Q: The target is a DUF5655 domain-containing protein from Eubacteriales, and the binder is a 75-residue minibinder.

Target sequence: MKRTDQPTSPDTPFFFRDSPLSLPLYLALEERILAELPDTRVRVQKTQISFSNRRNFAFASLLPARRAALRPNPYLTVTVGLGRRLDSLRVDAASEPYPGRWTHHIVIGSAEEIDGELMGWIWEAAEFSAQKR

Starting design: SLKEILEDIDGPGFELEDDEDGEGSNVAYYIILARVEDLSDEELDELKEKLESKFGDKAKKLKEQLERLKEKRNQ

How does this design sit on the target?

A: Its second helix lies across several target strands and neighbouring loops. Binder Val27 rests against target Gln48, Phe59 and Leu63, and binder Ile31 against target Leu63, Pro64, Ala65 and His105. Around them, acidic binder residues pair with target arginines and a lysine. All structures and outcomes here are computational estimates, with binding judged from predicted interface scores and never measured.

Q: What happens with tyrosine in place of the binder's Glu4 and threonine in place of Leu33?

A: This candidate is far inferior by the score. Glu4 forms a salt bridge with target Arg67, and Leu33 leans on target Pro97. Losing the charge or the nonpolar bulk could matter, but the candidate cannot be placed reliably, so its contacts are unknown.

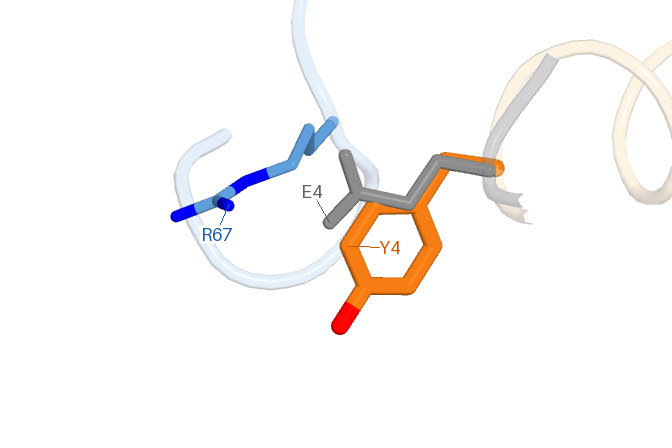
Tyrosine in place of Glu4, overlaid on the earlier pose near target Arg67, with the old side chain gray, the new one orange and target residues blue. Dashes in these pictures mark polar contacts in a single prediction; the text follows the consensus of the predictions, so the two can differ.

Q: And tyrosine in place of Ala34?

A: By the score, it is far inferior. Alanine's methyl group sits against target Ala93 and Ala94. No dependable pose emerges with tyrosine, plausibly because its ring has no room there.

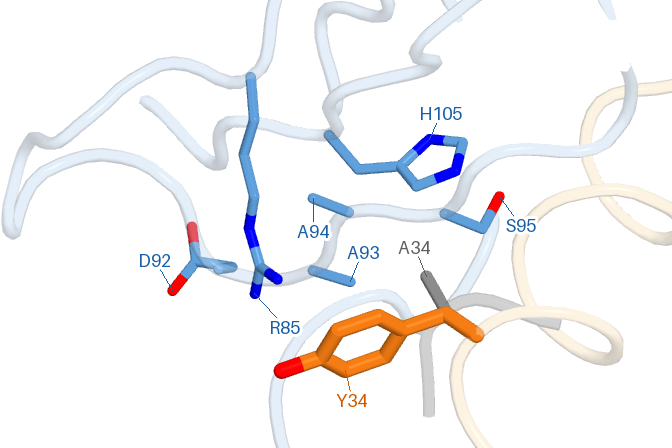
Tyrosine in place of Ala34, with target Ala93, Ala94 and Ser95.

Q: What about glutamine in place of Glu15, with serine in place of Ile31?

A: The pair is inferior. Glutamine lacks the charge that pairs Glu15 with target Lys46, and serine offers little nonpolar surface to target Leu63 and Ala65. Either could be responsible, and the new pose is uncertain.

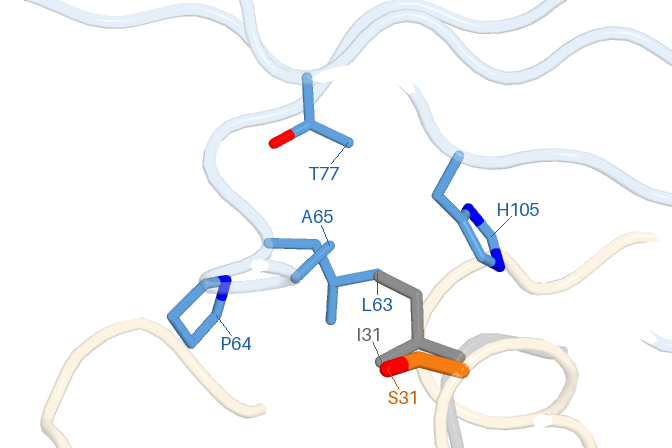
Serine in place of Ile31, with target Leu63, Pro64, Ala65 and His105.

Q: How does tyrosine in place of Asp8 fare?

A: It is inferior by the score. Tyrosine still touches target Pro64 but gives up the salt bridge to target Arg71. Binder Phe14 and Ile31 also lose contact with that proline, suggesting that the ring disturbs nearby packing.

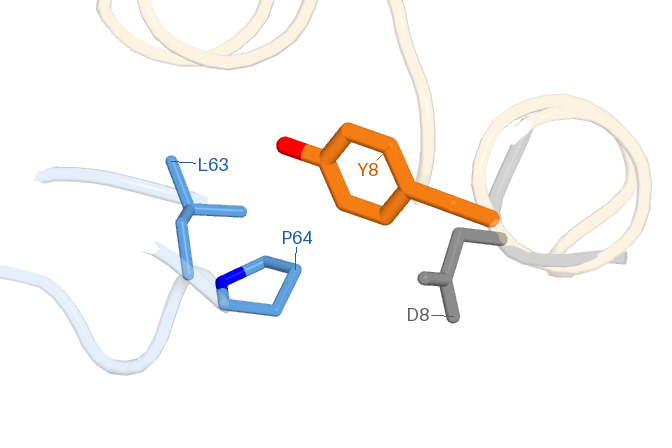
Tyrosine in place of Asp8 near target Leu63 and Pro64, with the old binder overlaid on the new pose.

Q: What of isoleucine in place of Val27 and methionine in place of Ala28?

A: That candidate is far inferior. Both original residues touch target Leu63, and both replacements are larger. Crowding is a reasonable guess, though there is no trustworthy pose to confirm it.

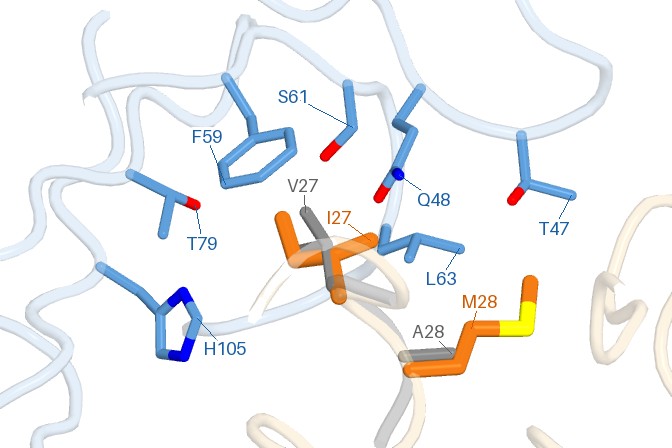
Isoleucine in place of Val27 and methionine in place of Ala28, with target Gln48, Phe59 and Leu63.

Q: And aspartate in place of Ser25?

A: This is superior by the score and becomes the working design. Aspartate keeps serine's backbone hydrogen bond to target Gln48, while adding a hydrogen bond to target Asn56, packing against target Phe59 and a salt bridge with target Arg101. A short acidic side chain seems well matched to this polar, positively charged spot. Binder Tyr30 also gains contact with target Tyr98.

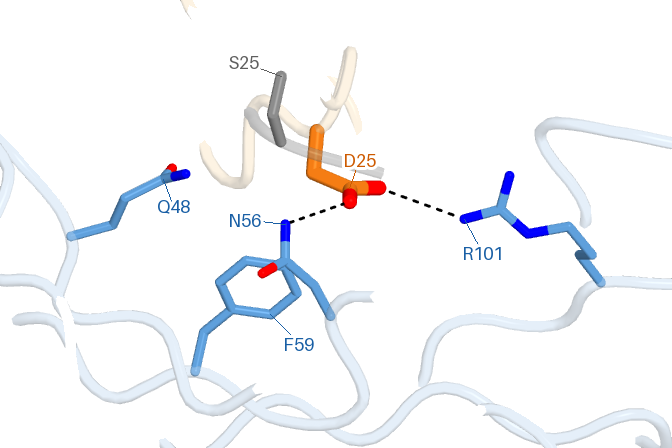
Aspartate in place of Ser25, with target Gln48, Asn56, Phe59 and Arg101.

Q: From there, what about glutamate in place of Asp8, serine in place of Asp25 and alanine in place of Val27?

A: The result is far inferior. Serine surrenders what aspartate added, Glu8 lacks the salt bridge to target Arg71, and Ala27 no longer packs against target Gln48 or Leu63. The previous comparison implicates position 25, but the other substitutions' shares are unknown.

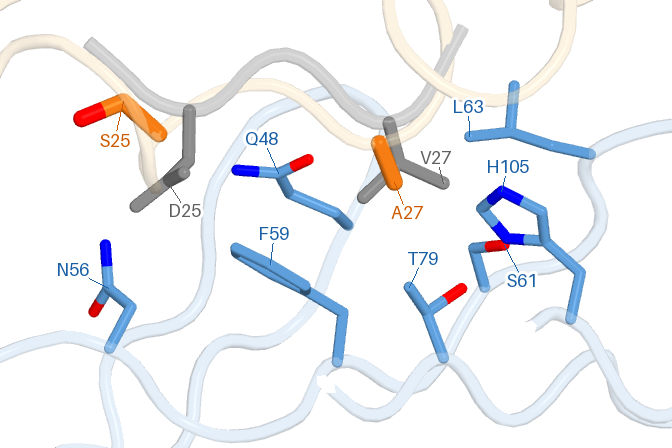
Alanine in place of Val27 and serine in place of Asp25, with target Gln48, Asn56, Phe59 and Leu63.

Q: What does threonine in place of Val27 do?

A: It makes the design inferior by the score. Threonine adds a hydrogen bond to target Gln48, and its packing shifts from target Gln48 and Leu63 to Thr79, retaining Phe59. Since it resembles valine in shape, the cost of burying a hydroxyl may outweigh the new bond.

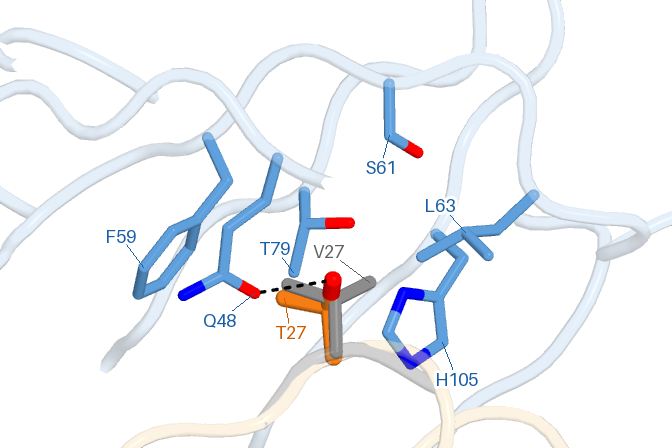
Threonine in place of Val27, with target Gln48, Phe59, Leu63 and Thr79.

Q: How about glutamate in place of Asp8, isoleucine in place of Leu33 and glycine in place of Glu37?

A: Together they are inferior. Glu8 preserves aspartate's contacts here, but Ile33 leaves target Pro97 and only grazes target Ser95, while glycine removes a salt bridge with target Arg85. Binder Gln65 also loses its hydrogen bond to that proline's backbone. Any of these losses could contribute.

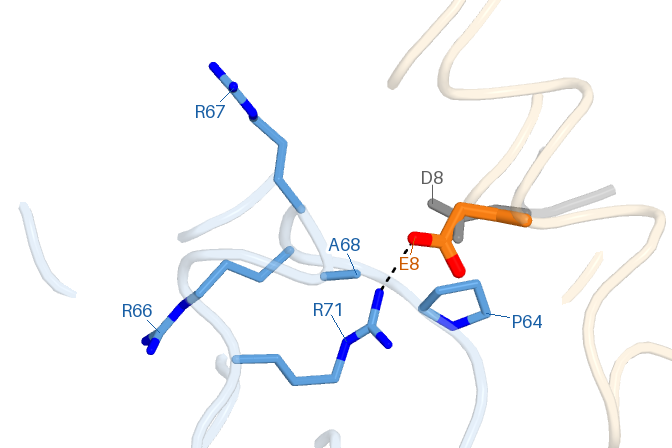
Glutamate in place of Asp8, with target Pro64 and Arg71.

Q: And serine in place of Asn26, with leucine in place of Ile31?

A: By the score this candidate is superior, and both substitutions join Asp25 in the working design. Position 26 hardly touches target Gln48 either way. Leucine keeps target Leu63, Ala65 and His105 but lets go of Pro64. Elsewhere, binder Asp19 gains a hydrogen bond to target Asn56 and binder Glu23 pairs with target Arg101, while binder Asp8 loses its salt bridge. The loop may settle more favorably, but neither substitution can be credited alone.

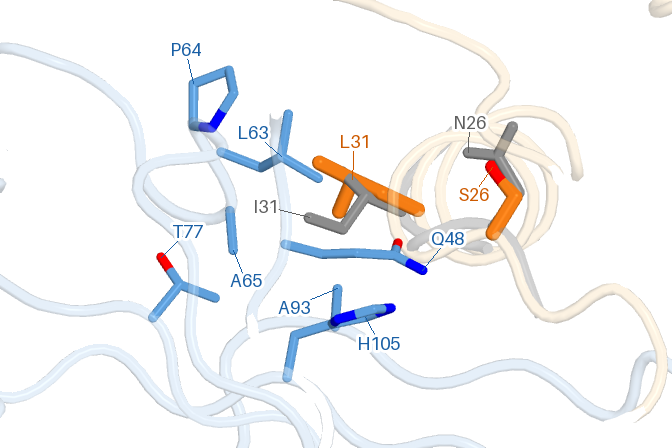
Leucine in place of Ile31 and serine in place of Asn26, with target Gln48, Leu63, Ala65 and His105.

Q: What comes of histidine in place of Gly24, alanine in place of Val27 and tyrosine in place of Leu31?

A: The combination is inferior. Position 24 makes no lasting contact before or after. Tyr31 adds hydrogen bonds with target Pro64 and His105, but Ala27 sheds packing against target Gln48 and Leu63, and binder Asp19 loses a salt bridge with target Arg43. The new bonds apparently fail to compensate.

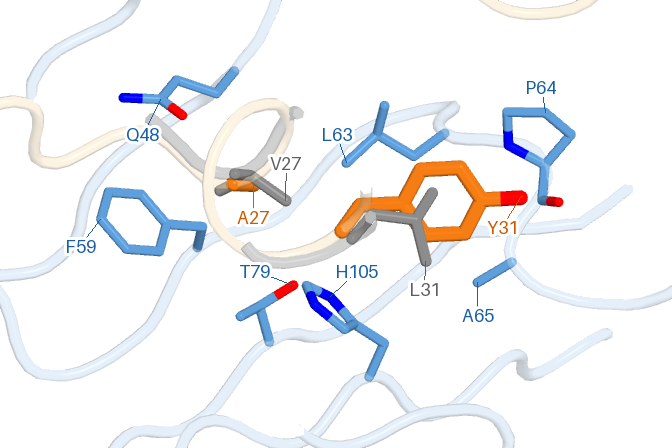
Tyrosine in place of Leu31 and alanine in place of Val27, with target Phe59, Leu63, Pro64 and His105.

Q: What about aspartate in place of Gly13?

A: It is about level with the working design and is not kept. Glycine only brushes target Thr47, and aspartate adds just a faint touch on target Leu63.

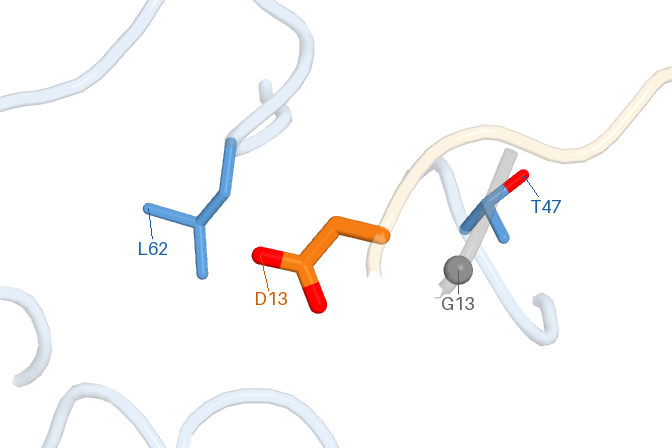
Aspartate in place of Gly13, with target Thr47 and Leu62.

Q: And serine in place of Asp21, alanine in place of Glu23 and arginine in place of Ala34?

A: This one is far inferior by the score. Asp21 scarcely reaches the target, but Glu23 forms salt bridges with target Arg101 and Arg133 that alanine cannot make. Arginine at 34 may, like tyrosine, be too large. Without a reliable pose, these remain inferences.

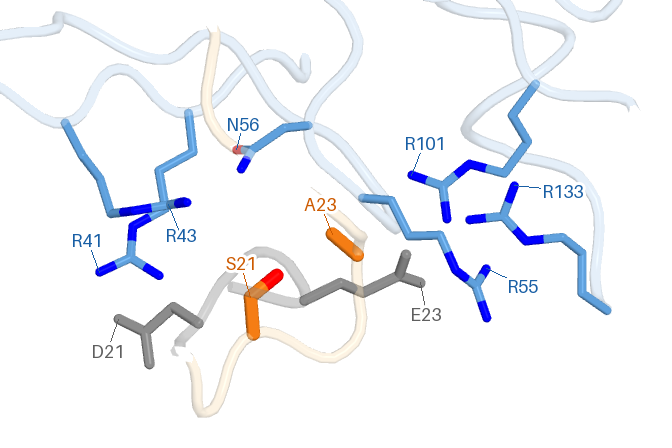
Alanine in place of Glu23 and serine in place of Asp21, overlaid on the earlier pose near target Arg43, Arg55, Arg101 and Arg133.

Q: How do threonine in place of Asp8, arginine in place of Glu23 and asparagine in place of Val27 compare?

A: They give an inferior candidate. Thr8 nearly loses target Pro64, and Arg23 forfeits glutamate's salt bridges, perhaps repelled by the target's arginines. Asn27 hydrogen-bonds to target Gln48 but sets a polar amide against target Phe59. These effects cannot be separated.

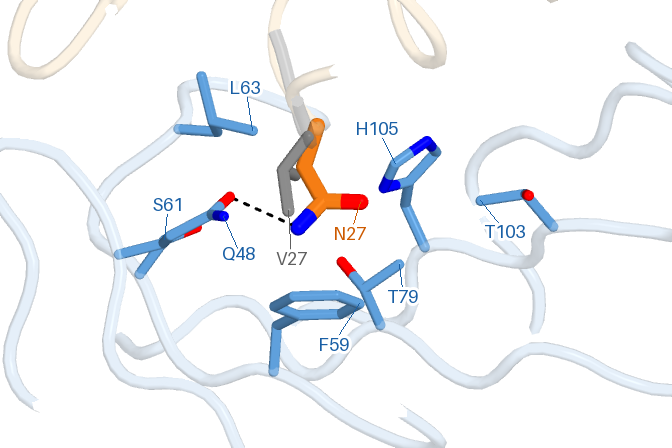
Asparagine in place of Val27, with target Gln48, Phe59, Thr79 and His105.

Q: What happens with proline in place of Val27 and serine in place of Ala28?

A: By the score, the pair is far inferior. Proline trades target Leu63 for Thr79 and, lacking a backbone NH, loses valine's hydrogen bond to target Gln48, though it gains one to target His105. Position 28 only skims target Leu63 either way. Binder Glu17 also parts from target Lys46, and binder Asp8 from target Pro64. Which substitution causes the drop is unclear.

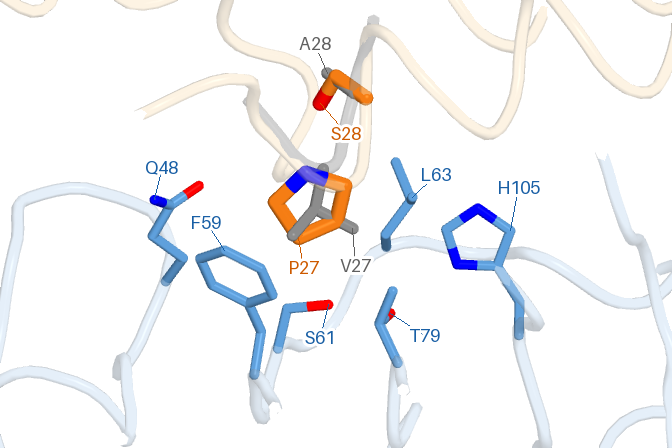
Proline in place of Val27 and serine in place of Ala28, with target Gln48, Phe59, Thr79 and His105.

Q: And aspartate in place of Gly13, isoleucine in place of Gly24 and proline in place of Val27?

A: This candidate is far superior by the score and becomes the working design. Proline again loses valine's backbone bond and nestles against target Gln48, Phe59 and Thr79. Asp13 now rests on target Leu62, while Ile24 makes no steady contact. Binder Asp19 loses its contacts, but binder Asp18 gains a backbone hydrogen bond to target Gln45, and binder Glu20 a salt bridge with target Arg41.

Replacing flexible glycines and adding proline may stiffen the loop and helix start in a suitable shape. Asp13 alone changes little, and Pro27 with Ser28 is far inferior, so only the combination can be credited.

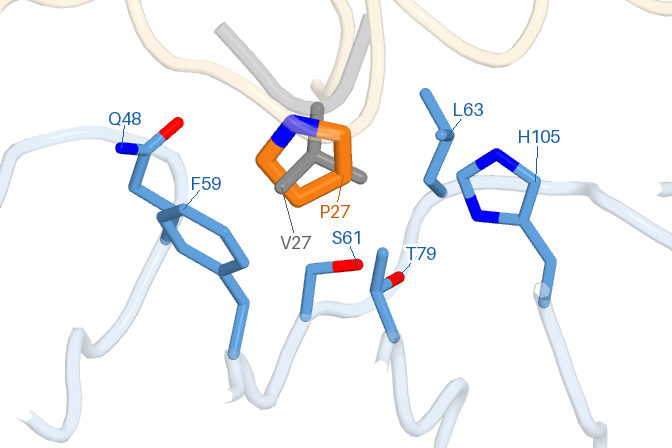
Proline in place of Val27, with target Gln48, Phe59 and Thr79.

Q: Which design is best overall?

A: That one, which is far superior to the start by the score and has a confidently predicted interface. It carries Asp13, Ile24, Asp25, Ser26, Pro27 and Leu31.

Final design: SLKEILEDIDGPDFELEDDEDGEIDSPAYYLILARVEDLSDEELDELKEKLESKFGDKAKKLKEQLERLKEKRNQ

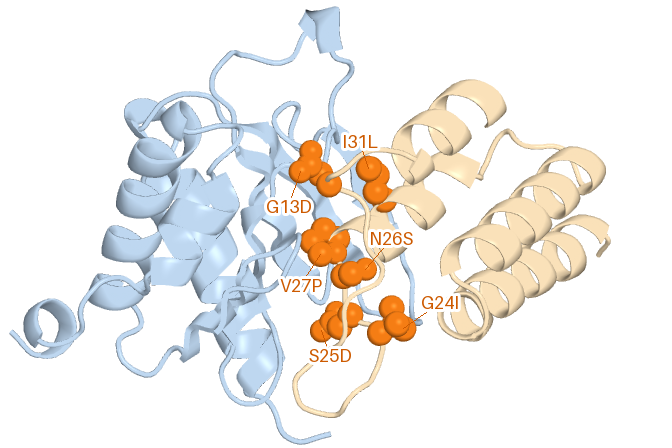
The whole final complex, with the target pale blue, the binder pale orange and side chains that differ from the start as orange spheres.

Q: What does this target want from a binder?

A: The predictions favor a closely fitting, mostly nonpolar helix face. That means a compact residue at binder position 27 against target Phe59 (valine, or proline alongside Asp13 and Ile24), an aliphatic one such as leucine at 31 against target Leu63 and His105, and alanine at 34. Binder Tyr30 and Leu33 cover target Pro97.

They also favor an acidic loop before that helix. Binder Asp25, near target Asn56, has the clearest individual support, while binder Glu17 hydrogen-bonds to target Lys46 and Thr47, and binder Glu20 pairs with target Arg41.

They disfavor bulk at binder position 34, tyrosine at 8 and polar side chains at 27. Alanine at 27, serine at 31, replacing Ala28 or Leu33, and removing Glu23's negative charge also look unfavorable, though that evidence comes only from combined substitutions.